Scientist: The target is an IclR-like helix-turn-helix domain-containing protein from Burkholderiales.

Target sequence: MKHYKLSGWPDLPPVYHRTAYRRMLHLMSQRFASVAQLTNESGLARPAVIAFLDMLGERQVLREQEVGAPDSLFGNSLSWFRRTISGALDRSHRL

Starting minibinder: SIFDGMSPKEEDRVILAIQAPIIASAYIALKEGMQQQLKNLQNSLKYSKEEKAKYGSSKQVDDDIKAYEAAIAQNKADMAELQSLYDKFLAA

The two are predicted to dock like this:
């Protein structure tokens, strides 16, 4: 799933100055948000939210984050931690 | 060994003493990160379910719900493994 955050403040045409779009901009200025969260915040249906995100993406003011990828987000860190603990336990058991 | 005058057991004790605060710091950071990610995933799942209830099923919404549920399950499994590993370290 993709989540979206503003990387800059866009200079938008007047049609996007309406409350629904301002709420989405405010939310994405603070945190990464899903399309479902943006529909809830704006009251706009999914196609309108996607069109807005596409427009923002074309203006290069969005960061995208892939959430829930097949691999664990913490997989590398957890692998390191597992190895570190195993080494520490082996060392402790030698004592 | 680079430890002057130390037996292998003395070296092991020193290395464990150095490792303990590193392991504790890594545990805290990973636990907090995993807890925050779990909250984010649960929140995203909530909004996807609300969209489905309001506008009905679609392939995209149903796929998103499945993906969030899978990611939540994986996050919980990772948190359980982290806790188990750290508990074993503390018990040693």
């Amino acid at each position: 799933m993709k989540h979206y955050k503003l990387s800059g403040w866009p200079d938008l045409p007047p049609v996007y100055h309406r409350t629904a779009y301002r709420r989405m901009l405010h939310l994405m200025s603070q945190r990464f948000a899903s399309v479902a969260q943006l529909t809830n915040e704006s009251g706009l249906a999914r196609p309108a939210v996607i069109a807005f995100l596409d427009m923002l993406g074309e203006r290069q003011v969005l960061r995208e984050q892939e959430v829930g990828a097949p691999d664990s987000l913490f997989g590398n860190s957890l692998s390191w931690f597992r190895r570190t603990i195993s080494g520490a336990l082996d060392r402790s058991h030698r004592l | 060994s680079i430890f002057d005058g130390m037996s292998p057991k003395e070296e092991d004790r020193v290395i464990l003493a150095i490792q303990a605060p590193i392991i504790a710091s890594a545990y805290i950071a990973l636990k907090e990160g995993m807890q925050q990610q779990l909250k984010n995933l649960q929140n995203s799942l909530k909004y996807s379910k609300e969209e489905k209830a309001k506008y009905g099923s679609s392939k995209q919404v149903d796929d998103d719900i499945k993906a969030y549920e899978a990611a939540i399950a994986q996050n919980k499994a990772d948190m359980a493994e982290l806790q188990s590993l750290y508990d074993k370290f503390l018990a040693a």

All structures and effects on binding here are computed from a model's view of the interface, not measured.

The first variant is Ile22→Trp, in the binder's first helix, where isoleucine has no lasting contact with the target. What happens?

Colleague: Predicted binding is about the same, so the starting design remains the incumbent. Tryptophan finds no steady partner either, and binder Tyr86 loses contact with target Phe81 at no apparent cost.

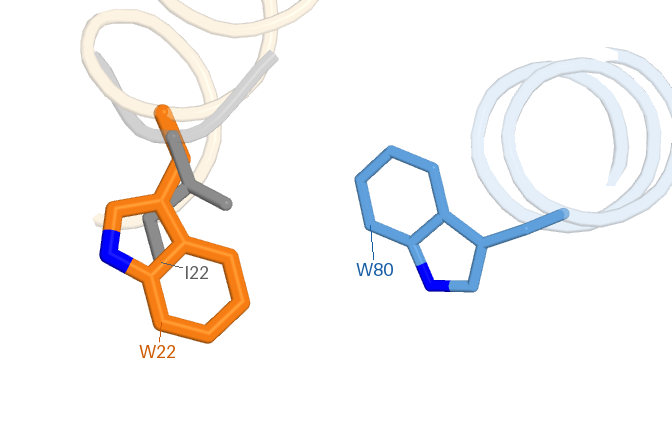
Ile22→Trp near target Trp80, with the old side chain gray, the new one orange and the target residue blue. In every panel, a dashed line is a polar contact in that particular model; the description keeps to bonds found in a majority of the models.

Scientist: Binder Tyr27, in the same helix, rests against target Phe81. What about Tyr27→Phe?

Colleague: Predicted affinity holds level. Phenylalanine keeps the Phe81 contact, which suggests the hydroxyl contributes little.

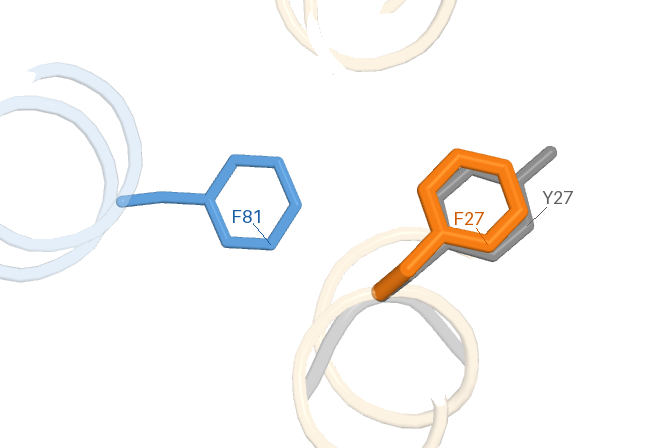
Tyr27→Phe beside target Phe81.

Scientist: And Tyr27→Trp, a larger ring in place of the one touching Phe81?

Colleague: It is expected neither to help nor to hurt. Tryptophan also meets Phe81 and gains no other partner. Any of these aromatic rings seems to serve, and tyrosine stays.

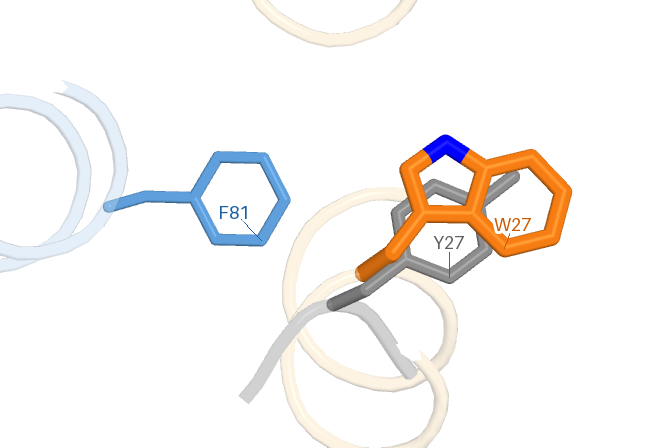
Tyr27→Trp beside target Phe81.

Scientist: Farther along, binder Tyr47 lies against target Ala36, Gln37 and Asn40. How does Tyr47→Phe fare?

Colleague: Predicted binding hardly changes. Those contacts persist, and binder Met34 picks up target Leu78. The ring probably does the packing here, with or without a hydroxyl.

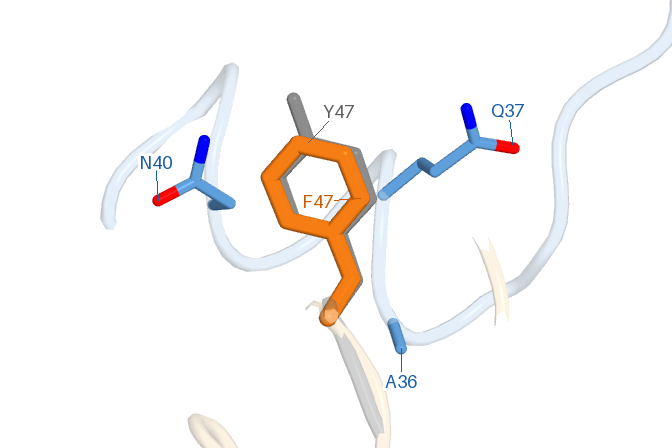
Tyr47→Phe with target Ala36, Gln37 and Asn40.

Scientist: Early in the first helix, binder Arg13 touches target Leu95. What does Arg13→Met do?

Colleague: It leaves predicted affinity about where it is. Methionine still touches Leu95, and elsewhere binder Gln60 gains a hydrogen bond to target Arg46. Leucine presumably uses the hydrocarbon part of either side chain, making the charge dispensable.

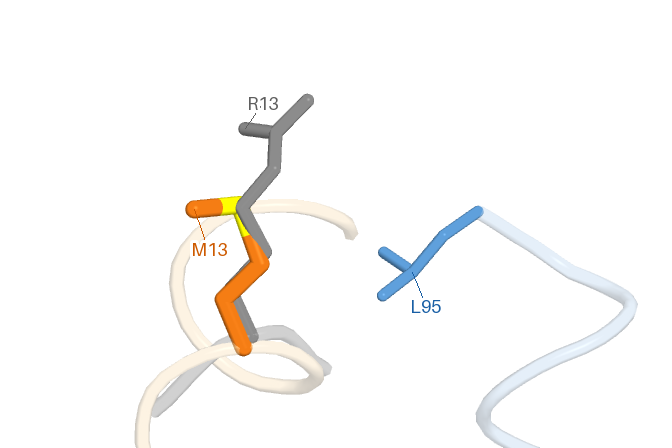
Arg13→Met next to target Leu95.

Scientist: Nearby, binder Glu11 has no consistent target contact. What about Glu11→Ile?

Colleague: No real effect on binding is predicted. Isoleucine does not engage the target either, so its hydrophobic surface likely has nothing to cover.

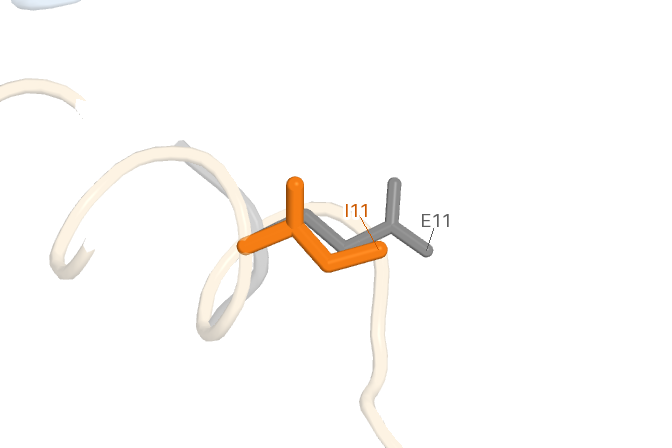
Glu11→Ile, with no target residue near enough to show.

Scientist: Near the end of the second helix, binder Phe89 sits on target Ile85 and Ala88. And Phe89→Tyr?

Colleague: Predicted binding is comparable. Tyrosine keeps both partners, and the hydrogen bond from binder Gln60 to target Arg46 appears again. This nonpolar patch seems to accept a hydroxyl without rewarding it.

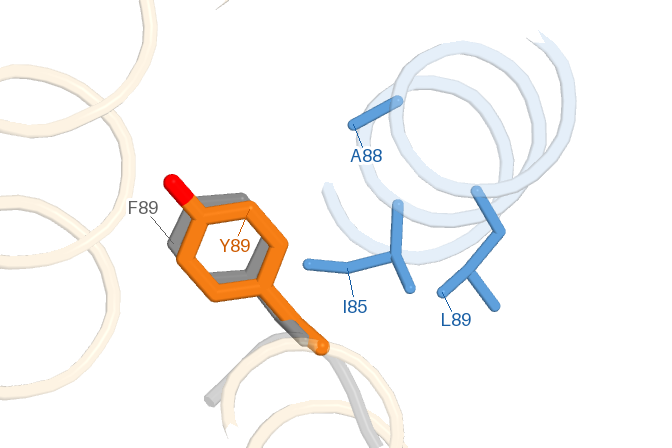
Phe89→Tyr with target Ile85, Ala88 and Leu89.

Scientist: Back in the first helix, binder Lys9 leans on target Leu95. What comes of Lys9→Trp?

Colleague: Predicted affinity is essentially unchanged. The large ring still reaches only Leu95, which ends the target chain and may offer little surface to bury.

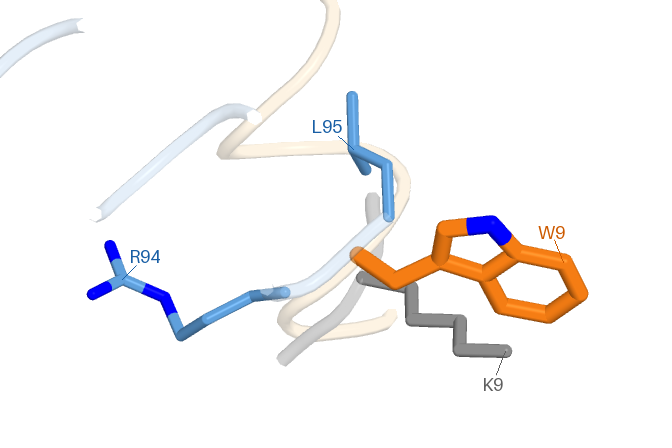
Lys9→Trp near target Arg94 and Leu95.

Scientist: Binder Leu16 nestles against target Ala88, Arg91 and Ser92. How about Leu16→Phe?

Colleague: The substitution is expected to be neutral. Phenylalanine retains those neighbours and extends to target Leu95. There appears to be room for a ring, but wider contact does not guarantee a gain.

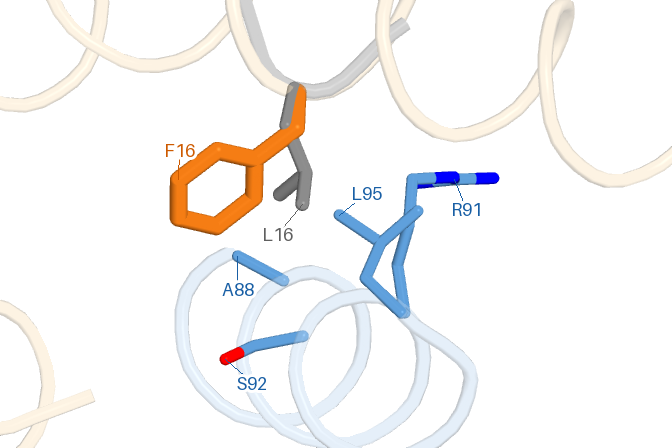
Leu16→Phe among target Ala88, Arg91, Ser92 and Leu95.

Scientist: Binder Ser44, later in that helix, only grazes target His3. What happens with Ser44→Gln?

Colleague: Predicted binding stays much the same, and the starting design is still the incumbent. Glutamine settles against His3 and hydrogen-bonds to target Ser34 and Gln37. Those bonds may only repay the cost of displacing water and fixing a flexible side chain.

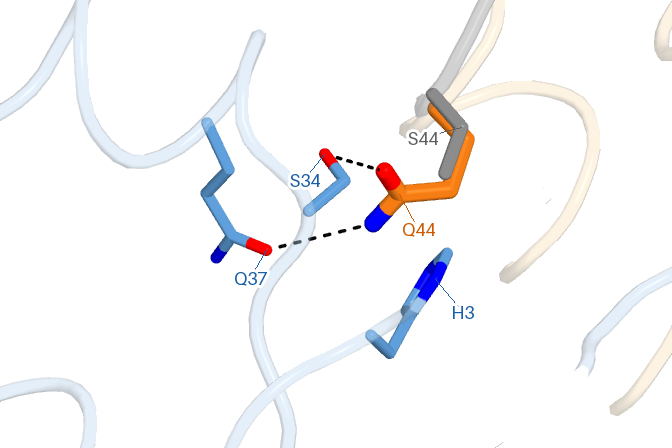
Ser44→Gln with target His3, Ser34 and Gln37.

Scientist: In the second helix, binder Ala67 contacts target Met1. What about Ala67→Asp?

Colleague: Predicted binding is stronger, and this variant becomes the incumbent. Aspartate still lies against Met1, so the contacts do not explain the gain. Its negative charge might suit the target's positive amino terminus, but no salt bridge to it is modelled.

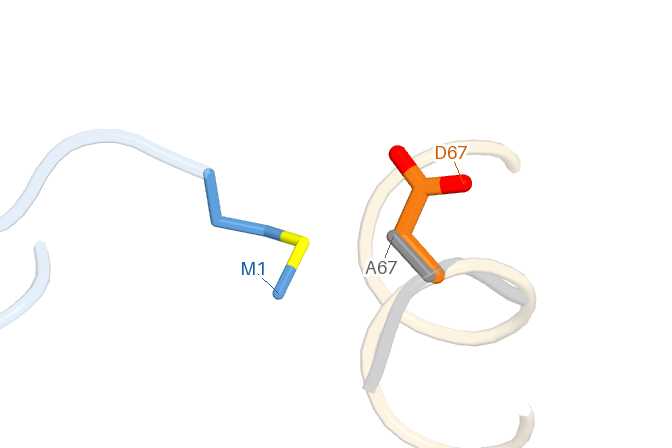
Ala67→Asp beside target Met1.

Scientist: With Asp67 carried forward, the next substitution is Leu30→Lys, midway along the first helix, where leucine touches target Phe81. What is the result?

Colleague: It is predicted to impair binding, so leucine stays. Lysine touches Phe81 and hydrogen-bonds to target Ser77, while binder Ile22 gains target Trp80. However, binder Ile23 and Tyr27 both lose Phe81, and binder Tyr55 loses target Ala45. The charge probably unsettles the hydrophobic cluster around Phe81 by more than a hydrogen bond can repay.

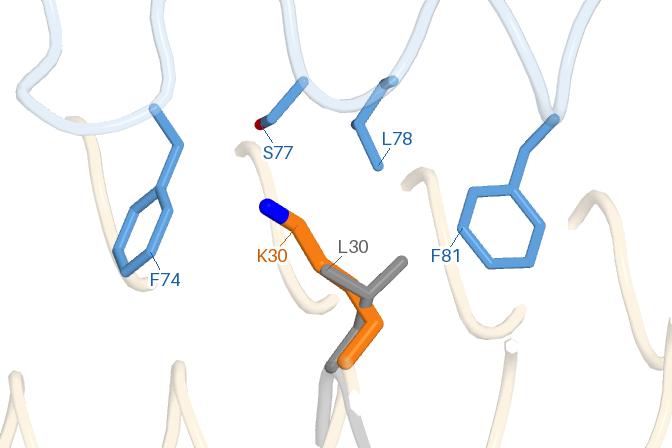
Leu30→Lys with target Phe74, Ser77, Leu78 and Phe81.

Scientist: Late in the first helix, binder Glu51 touches target Ala36 and forms a salt bridge with target Arg46. And Glu51→Ser?

Colleague: Predicted affinity scarcely moves. Serine gives up those contacts and hydrogen-bonds to target Asn40. Its surroundings rearrange: binder Tyr47 leaves its partners for target Arg31, binder Ser48 bonds to target Gln37, and binder Tyr55 meets Asn40. The new arrangement may offset the lost bridge.

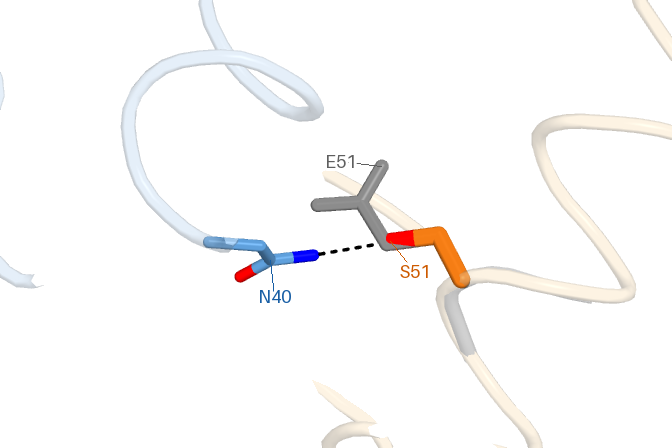
Glu51→Ser near target Asn40, with the old binder superimposed on the new pose.

Scientist: Binder Gln19, also in the first helix, just brushes target Ala88 and Arg91. What does Gln19→Met bring?

Colleague: No appreciable change in binding is expected. Methionine fits against target Thr84 and Ala88, but perhaps buries too little surface to matter.

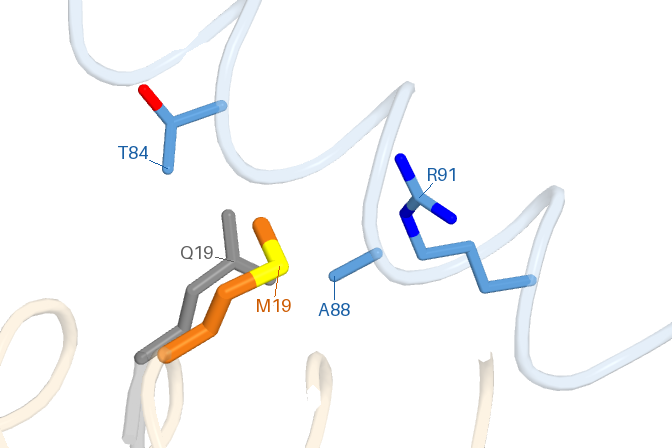
Gln19→Met with target Thr84, Ala88 and Arg91.

Scientist: Binder Asp12 touches target Arg91 and Leu95, with salt bridges to Arg91 and Arg94. How does Asp12→Tyr do?

Colleague: Predicted binding is on a par with the incumbent's. The bridges go, and tyrosine lies against target Arg91, Ser92 and Leu95. Binder Gln19 gains a hydrogen bond to Arg91, while binder Lys9 and Arg13 lose Leu95 and binder Leu16 loses target Ala88. It looks like an even trade.

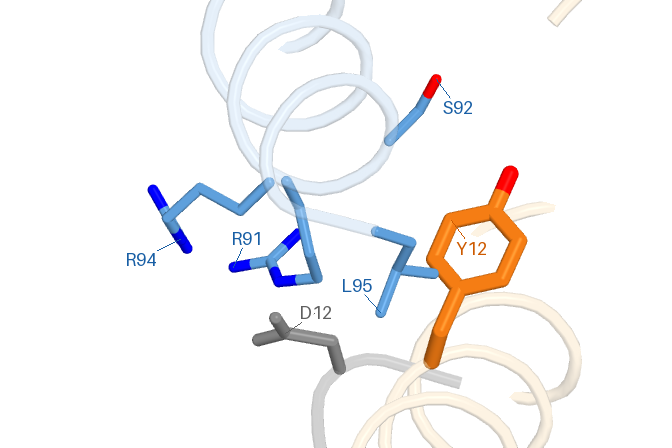
Asp12→Tyr among target Arg91, Ser92, Arg94 and Leu95.

Scientist: In the second helix, binder Leu82 contacts target Leu78 and Phe81. What about Leu82→Tyr?

Colleague: Predicted affinity stays roughly level. Tyrosine keeps Phe81 but lets go of Leu78, and binder Ile22 picks up target Trp80. An uncharged ring may preserve enough of the hydrophobic cluster.

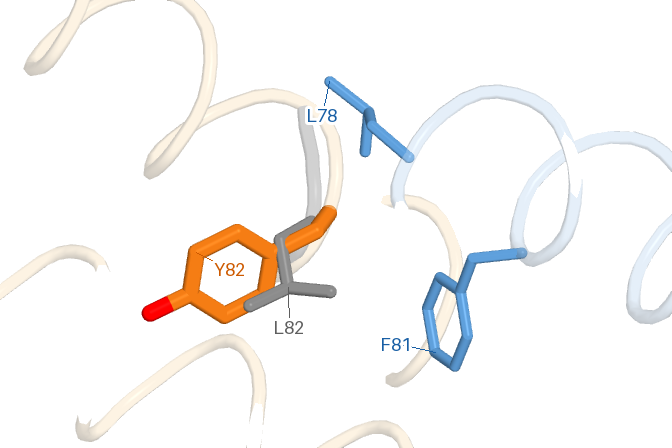
Leu82→Tyr with target Leu78 and Phe81.

Scientist: Near that helix's end, binder Lys88 makes only glancing contact with target Leu89. And Lys88→Tyr?

Colleague: Predicted affinity rises, and Tyr88 joins Asp67 in the incumbent. Tyrosine also just skims Leu89, so the contacts give no clear reason. A neutral ring may suit that hydrophobic neighbour better than a charge does.

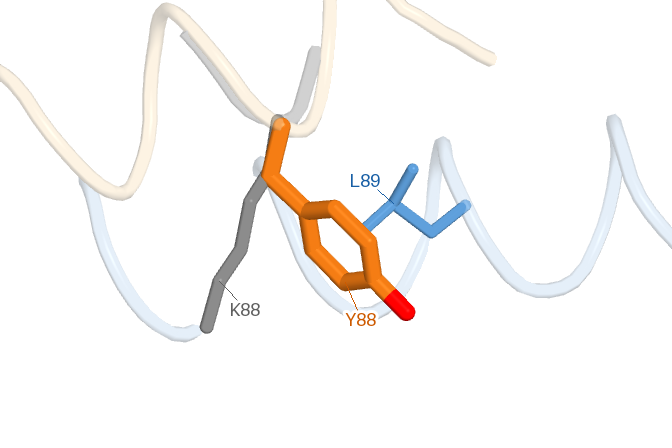
Lys88→Tyr near target Leu89.

Scientist: The binder's own Gln37, in the first helix, rests on target Phe74. What happens with Gln37→His?

Colleague: Predicted binding is far weaker, so glutamine stays. Histidine keeps Phe74 and adds target Leu73, leaving the drop unexplained by contacts. Possibly a rigid ring cannot match glutamine's flexibility or hydrogen-bonding geometry.

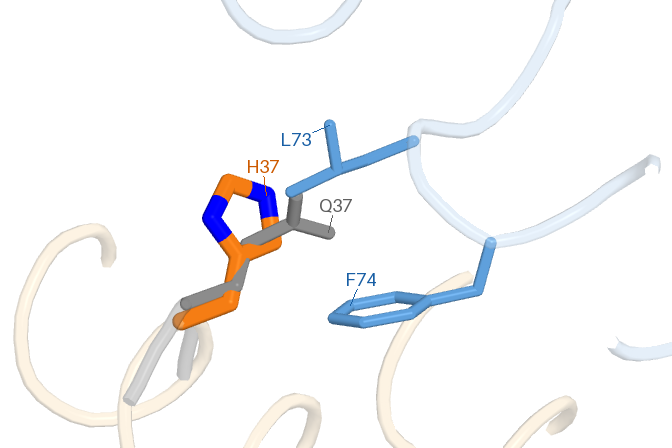
Binder Gln37→His with target Leu73 and Phe74.

Scientist: Which design comes out best overall?

Colleague: The one carrying Ala67→Asp + Lys88→Tyr. Its predicted binding is far stronger than the starting design's, and its interface is modelled with confidence.

Final sequence: SIFDGMSPKEEDRVILAIQAPIIASAYIALKEGMQQQLKNLQNSLKYSKEEKAKYGSSKQVDDDIKDYEAAIAQNKADMAELQSLYDYFLAA

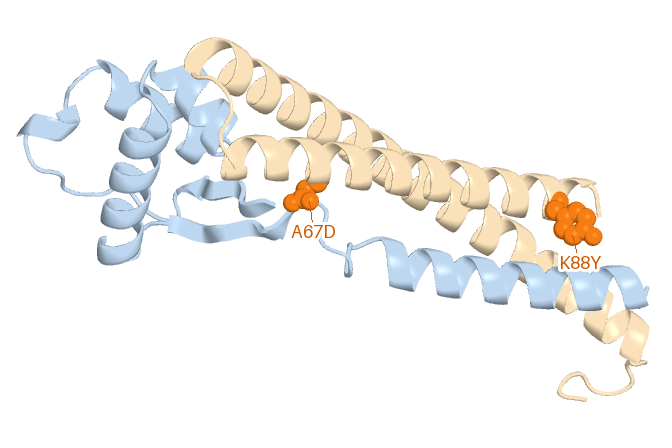
The final complex, with the target pale blue, the binder pale orange and the side chains from Ala67→Asp + Lys88→Tyr as orange spheres.

Scientist: So what does this target want from a binder?

Colleague: The predictions favor a hydrophobic face over target Leu78, Trp80, Phe81 and Ile85, supplied by binder Ile23, Ala26, Tyr27, Leu30, Leu82, Leu85, Tyr86 and Phe89. The aromatic alternatives tried at binder positions 27, 82 and 89 are tolerated without benefit.

Around that face, binder acids meet target arginines: Asp12 pairs with Arg91 and Arg94, Glu51 and Asp64 with Arg46, and Glu81 with Arg82. The bridges from Asp12 or Glu51 appear replaceable when other contacts form. The predicted gains come from aspartate at binder position 67, beside target Met1, and tyrosine at 88, near target Leu89, although neither acquires a new partner.

The predictions also favor keeping leucine at binder position 30 and glutamine at 37. Avoid lysine at the former and especially histidine at the latter, and do not assume that extra bulk or hydrogen bonds alone will raise predicted affinity.